# Mutations in a minibinder against a Patescibacteria PAS domain-containing protein

The target was a PAS domain-containing protein from the Patescibacteria group.

Target sequence: MAEDTHHEHLIKELTQLLEPVLTGSPQAVYLYLDDTHKACNQKFADLIGYTSPEEWVANENPIDDVDEEDQERTVKAYMNASTNLKASEEKINLVKKDGEKISVEVIFVPLSYRNEIFVLHFIERR

Starting binder sequence: NEEDYRRRIRSFPLEIADDLSEYLQERERGGEDEEEPYELEFERLLAEAKALFEEYATYRAEEERQ

Predicted starting complex, target first:
Amino acid sequence: MAEDTHHEHLIKELTQLLEPVLTGSPQAVYLYLDDTHKACNQKFADLIGYTSPEEWVANENPIDDVDEEDQERTVKAYMNASTNLKASEEKINLVKKDGEKISVEVIFVPLSYRNEIFVLHFIERR
Amino acid sequence: NEEDYRRRIRSFPLEIADDLSEYLQERERGGEDEEEPYELEFERLLAEAKALFEEYATYRAEEERQ
């Protein structure tokens, strides 16, 4: 669809602009517009047991990477960022591909780009 | 030292996120004649992130030399 192509261009453009953060940060970082338009750095893929950012991006159900007990709180933090334009920090568990739970702190940062709201996530293991 | 860098890197996203959110909320409340403040702040944040991360990379390289 034309809308999907447009969003593909936006995520690629914003990812290039954010290179100092995505490539330069020692933190795990991912950028999210929706389940099919997202990006991350290698540190995030490594953190949750994916081989590459592309492998993670291909997973269209990224909420499954969040421990079931923390999924509602994670969605609420995302929605607070994306709709209320408020940054926040949450302590949650993620679930790696092998099933291992890891405790992390996630900072949710809303960004505006070309009339769309993206949420940038900074993640550190606790 | 290493501990100081880790603290700065960990706190950087929170400090910057609050500032960006304030500018973004001001723009959304009808401050369209204030659109440049958000873009300027975003560019400044990218520059600050780059500087911090490069400084840390340099520090790490010097530590590995002993």

All structures and binding effects described here were computed, and none was measured.

## P13→H and R27→L

The first step combined P13→H and R27→L in binder helix 1 and came out far behind the starting design in the prediction. P13 had rested against target I107 and F122, while R27 had hydrogen-bonded to target S112. The mutant could not be placed reliably on the target, and neither mutation could be singled out as the cause.

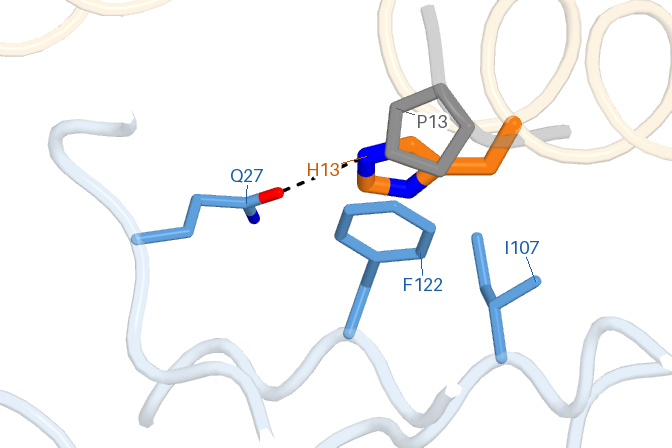
P13→H beside target Q27, I107 and F122, with the old side chain in gray, the new one in orange and target residues in blue. The close-ups each come from a single predicted structure, whose polar contacts are dashed; only those that persist from model to model count as bonds in the text.

## P13→K

On its own, P13→K was predicted to weaken binding greatly. No dependable bound structure emerged. A long, charged lysine may have been a poor partner for the hydrophobic target residues I107 and F122, which the compact proline had covered.

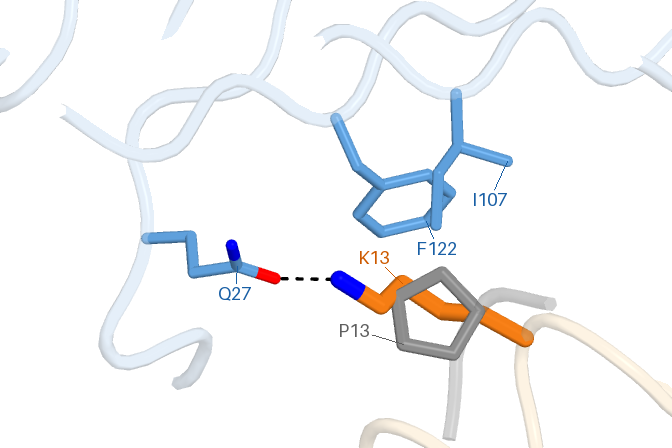
P13→K with target Q27, I107 and F122.

## S21→T and F42→Q

With S21→T and F42→Q, predicted binding was sharply reduced. Binder S21 had hydrogen-bonded to the backbone of target A87, and F42, in helix 2, had lain against target L18 and L111. The mutant's placement was uncertain. A polar amide facing leucines was a plausible liability, though the branched threonine could also have contributed.

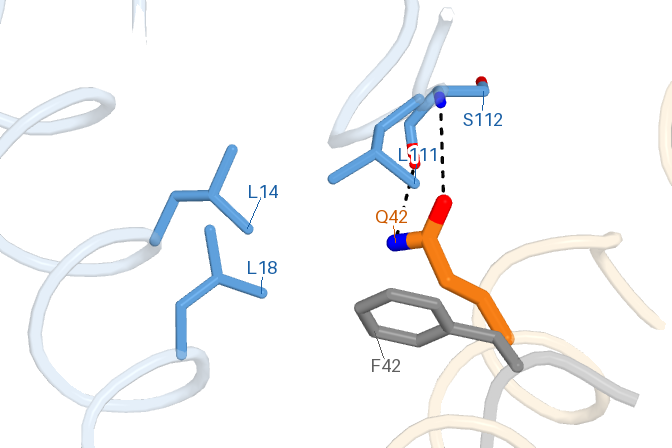
F42→Q among target L14, L18, L111 and S112.

## A17→V and E28→R

The helix 1 pair A17→V and E28→R underperformed in silico. Valine kept the alanine's contact with target V109 and also reached A87, but arginine gave up the glutamate's contact with target L85. Binder Q25 lost its hold on L85 too, and binder L46 left target L18. Either mutation might have unsettled the fit.

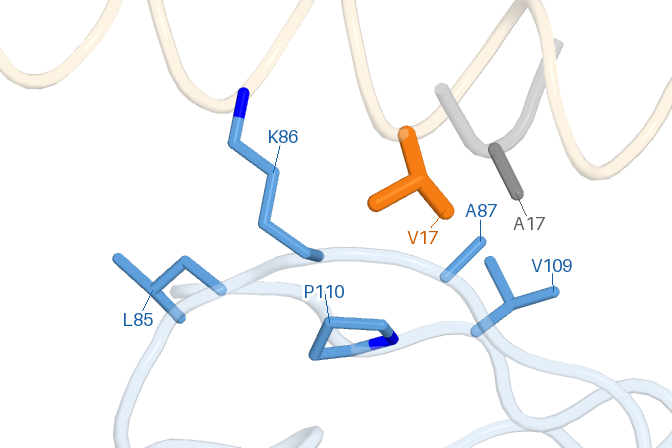
A17→V near target A87, V109 and P110.

## L24→F

L24→F came out behind in the prediction. The leucine, in helix 1, had nestled against target L85, P110 and S112, and phenylalanine retained only L85 and S112. Hydrogen bonds from binder Q25 to the target L85 backbone and from binder R27 to target S112 also disappeared, suggesting that the bulky ring disturbed its neighbours.

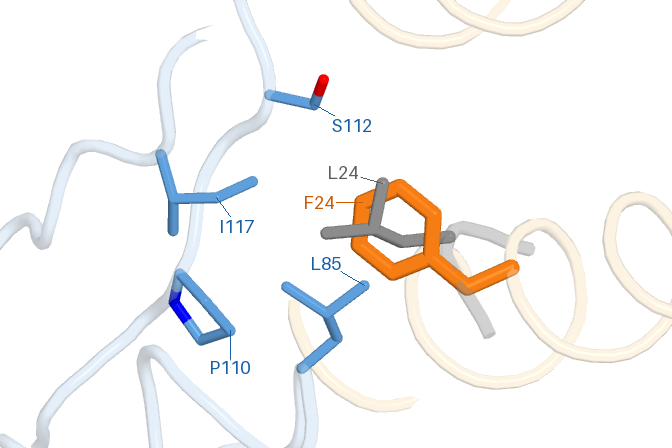
L24→F alongside target L85, P110, S112 and I117.

## L46→I and F53→Y

Together, L46→I and F53→Y in helix 2 outperformed the starting design in silico. Position 46 moved its contact from target L18 to P20. Tyrosine preserved the phenylalanine's contacts with target V21, G24, S25 and P26 and added P20. Closer packing around that proline may explain the gain, although the effects of the two mutations were not separated. Both were carried into the working design.

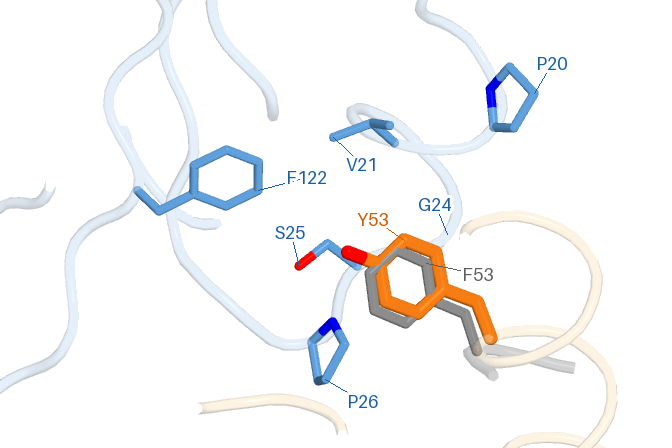
F53→Y against target P20, V21, G24, S25 and P26.

## E35→A and Y38→M

Predicted binding fell far below that of the working design with E35→A and Y38→M. In helix 2, E35 had only grazed target N115, and alanine made no lasting contact. Methionine still lay against target S112 but lacked the tyrosine's hydrogen bond to its backbone. Binder R27 also lost its bond to S112, and binder L24 its contact with target P110. New packing at target A87, L17 and L18 apparently could not compensate.

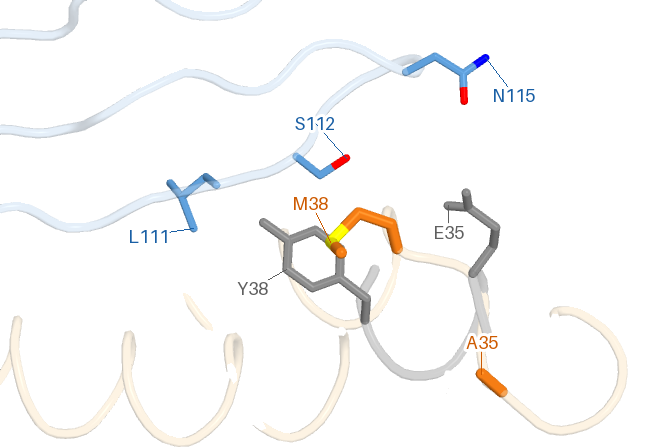
Y38→M and E35→A with target L111, S112 and N115.

## L14→F and A49→K

The step pairing L14→F with A49→K underperformed badly in silico. Binder L14 had leaned on target I107, while A49 had been just within reach of target V21. The mutant had no well-defined position on the target. Both mutations enlarged side chains close to its surface, so crowding at either site was a possible cause.

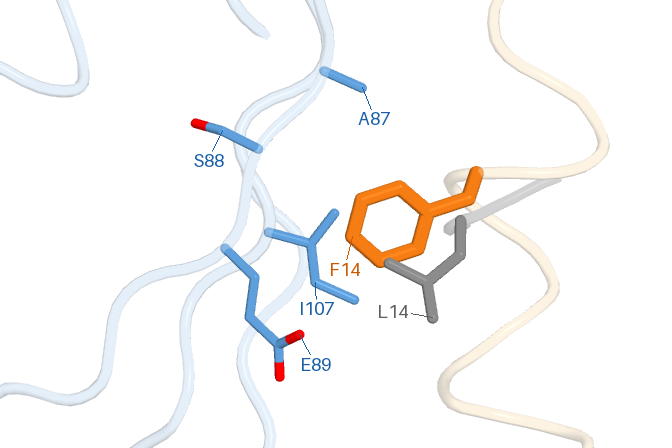
Binder L14→F near target A87, S88, E89 and I107.

## R6→K and Y53→E

R6→K with Y53→E was predicted to weaken binding severely. Position 6 went from no stable contact to a faint one with target E124. Of the target P20 to P26 patch that tyrosine had covered, glutamate kept only P26, and it formed a salt bridge with target K43. The binder shifted, gaining some helix 1 contacts but losing others, including the R10 salt bridge to target E124. The new charge pair seemed a poor substitute for broad aromatic packing.

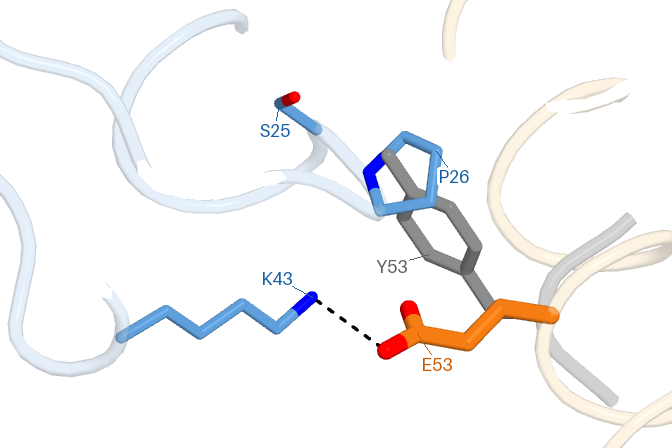
Y53→E with target S25, P26 and K43, the old binder overlaid on the new pose.

## L24→I

L24→I left predicted binding about the same. Isoleucine held on to target L85 and S112 but not P110, while binder I16 reached target V109 and binder F42 reached target L17. Phenylalanine had also lost P110, so its poorer result more likely reflected its bulk than that missing contact.

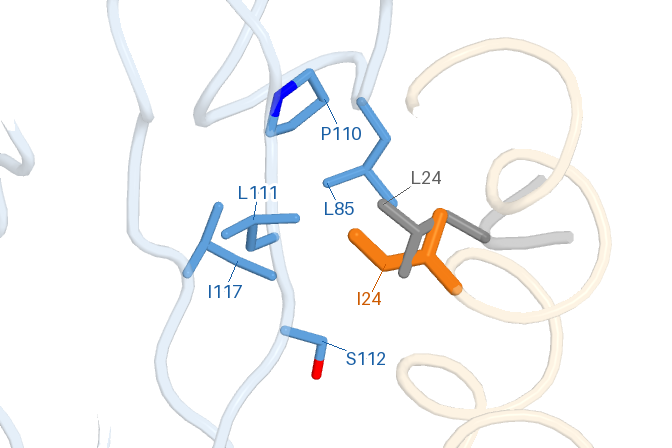
L24→I beside target L85, P110, L111 and S112.

## Q25→K

Q25→K came out roughly level with the working design in the prediction. By this stage, the helix 1 glutamine only brushed target L85 and K86, and lysine found no consistent partner, so there was probably little to lose. Binder F42 gained target L17, and binder R10 lost a salt bridge to target E105. The mutation was not adopted in this step.

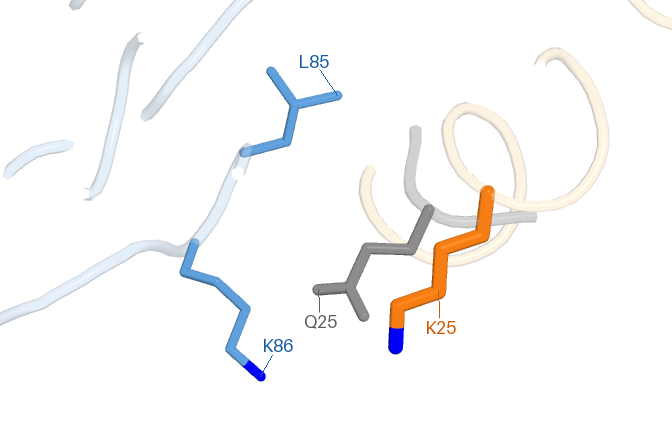
Q25→K near target L85 and K86.

## Q25→K and E39→M

When Q25→K was combined with E39→M, predicted binding improved. K25 again had no regular partner. In helix 2, however, methionine settled against target Y113, where glutamate had made no stable contact. Binder R27 also gained a hydrogen bond to target N115, and F42 a contact with target L17.

Since Q25→K alone had been neutral, E39→M was the likely source of the gain, presumably because a flexible, nonpolar chain suited the aromatic ring. Both mutations entered the working design.

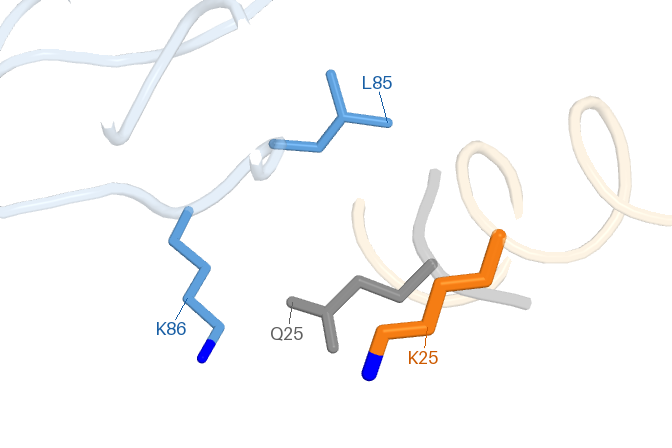
The Q25→K mutation of this pair, with target L85 and K86.

## Y38→V and Y56→G

Y38→V plus Y56→G finished far behind in the prediction. Binder Y38 had contacted target S112 and hydrogen-bonded to its backbone, and Y56 had rested on target P26. Without these rings, near opposite ends of the helix 2 interface, no trustworthy complex was obtained. Lost contacts may have been responsible, and glycine could also have destabilized the helix.

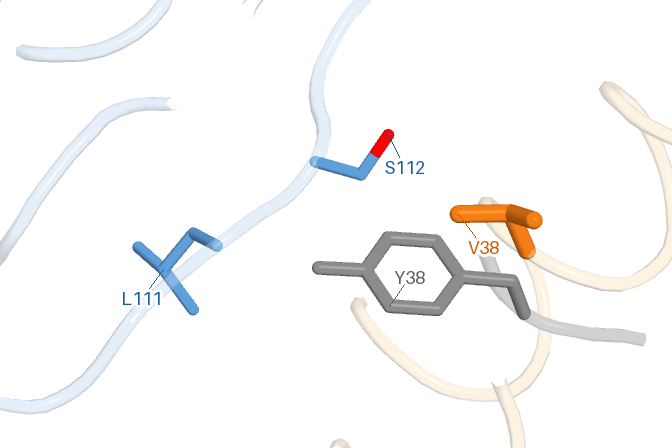
Y38→V next to target L111 and S112.

## P13→H

Introduced alone, P13→H was predicted to strengthen binding, and it joined the working design. Histidine kept the proline's contact with target F122, gave up I107, and both touched and hydrogen-bonded to target Q27. Along helix 1, R10 gained a salt bridge to target E89, A17 a contact with target V109, and S21 a hydrogen bond to the target L85 backbone. Binder I9 lost target Q27, and binder R27 its bond to target N115.

A ring capable of hydrogen bonding appeared to suit this partly polar site. Simply removing a proline from the helix was an unlikely explanation, given how lysine had fared. The result cast suspicion on R27→L in the first step, although the rest of the binder had also changed since then.

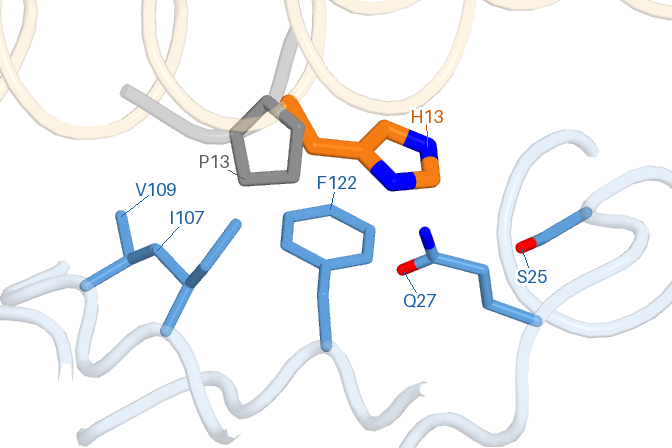
P13→H amid target S25, Q27, I107, V109 and F122.

## E26→L

Predicted binding was essentially unchanged by E26→L. Neither side chain engaged the target from this helix 1 position, so the added hydrophobic surface presumably had nothing to cover. Binder S21 lost its hydrogen bond to the target A87 backbone without evident cost.

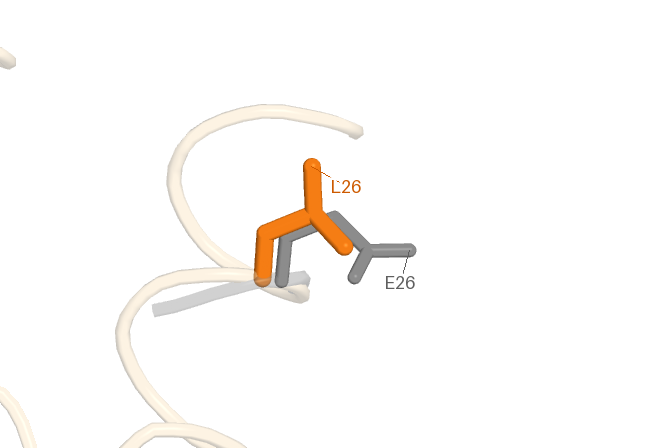
E26→L, with no target residue near enough to be drawn.

## A17→G

A17→G reduced predicted binding. The alanine methyl group had sat against target V109, whereas glycine only skimmed V109 and A87. Nearby, binder S21 lost its bond to the target A87 backbone and its contact with P110, and binder L24 lost target L111. Glycine may have left a gap, loosened helix 1, or both.

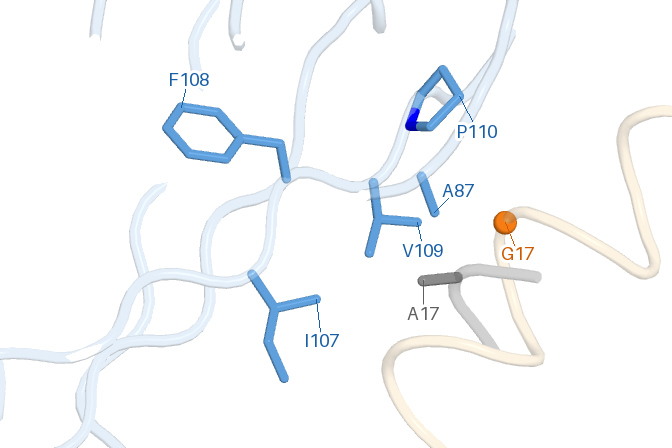
A17→G facing target A87, I107, V109 and P110.

## F42→I and I46→H

The combination of F42→I and I46→H underperformed by a wide margin in silico. F42 had covered target L17, L18 and L111, but isoleucine made only a glancing contact with target P20. At position 46, histidine left target L18 and P20, kept V21 and reached G24, S25 and P26, hydrogen-bonding to the G24 backbone. The binder sat differently on the target, suggesting that the original hydrophobic pair had helped to locate helix 2.

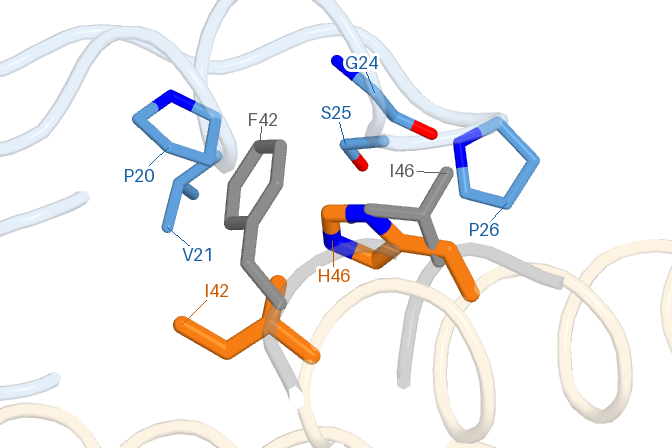
I46→H and F42→I with target P20, V21, G24, S25 and P26, the old binder superimposed on the new pose.

## S21→A and E64→A

S21→A with E64→A made little difference to predicted binding. A21 stayed against target P110 but lost the serine's packing with A87 and its hydrogen bonds to the target L85 and A87 backbone. Position 64 had no lasting contact before or after. The binder's R10 salt bridge to target E124 and E35 hydrogen bond to the target R114 backbone also vanished. The contacts did not explain why these losses were tolerated.

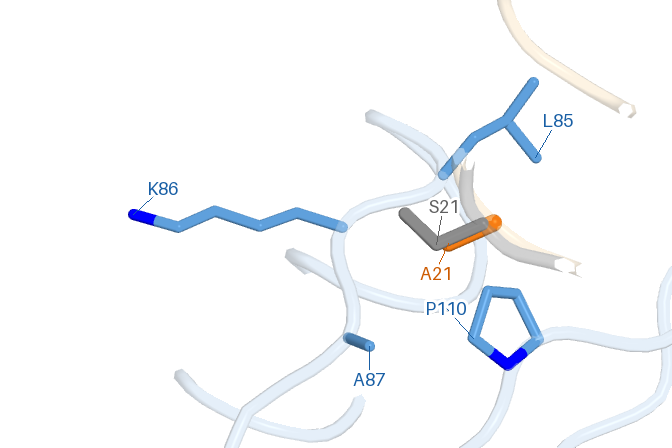
S21→A beside target L85, K86, A87 and P110.

## D18→Q and L24→I

D18→Q and L24→I performed about as well as the working design in silico and were not kept. Position 18 remained at the fringe of target A87, and isoleucine matched the leucine's contacts with target L85, P110, L111 and S112. Binder L14 gained target E89, while binder S21 and E35 lost their hydrogen bonds to the target backbone, again suggesting that those bonds were dispensable.

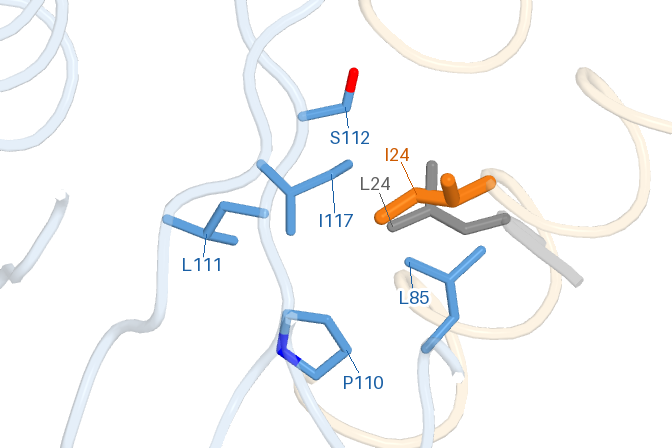
L24→I among target L85, P110, L111, S112 and I117.

## The design with P13→H, Q25→K, E39→M, L46→I and F53→Y

The best design overall carried these five mutations and came out far ahead of the starting design in the prediction. Its interface was modelled with confidence, and in that model binder K25 lay against target L85.

Final binder sequence: NEEDYRRRIRSFHLEIADDLSEYLKERERGGEDEEEPYMLEFERLIAEAKALYEEYATYRAEEERQ

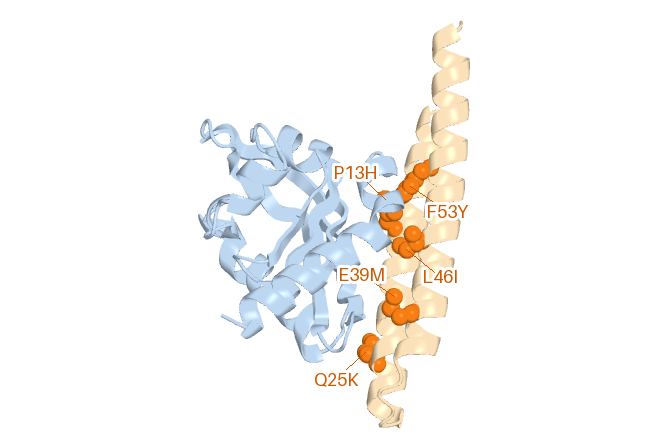
The whole final complex, with the target in pale blue, the binder in pale orange and side chains that differ from the start as orange spheres.

## What the predictions favored for this target

On binder helix 1, the predictions favored histidine at 13, against target Q27 and F122, and alanine at 17, against target V109. Position 24 suited leucine or isoleucine beside target L85 and S112. The best design also retained L14 on target I107, R27 bonded to target S112, and R10 paired with target E89, E105 and E124, though none of these was tested alone.

On helix 2, they favored a hydrophobic and aromatic face, although most of the evidence came from paired mutations. Y38 bonded to the target S112 backbone, M39 met target Y113, and F42 covered target L17, L18 and L111. Further along, I46 sat on target L18, P20 and V21, Y53 spread over the target P20 to P26 patch, and Y56 rested on target P26.

The single mutations to avoid, by these predictions, were lysine at binder position 13, glycine at 17 and phenylalanine at 24. Every design that removed an aromatic ring from 38, 42, 53 or 56 fell far behind, as did the one enlarging both 14 and 49. The mutations tried at 18, 25, 26 and 64, and alanine at 21, appeared to matter little. Overall, the predictions favored preserving the aromatic contacts and adding side chains that matched the size and polarity of the adjacent target surface.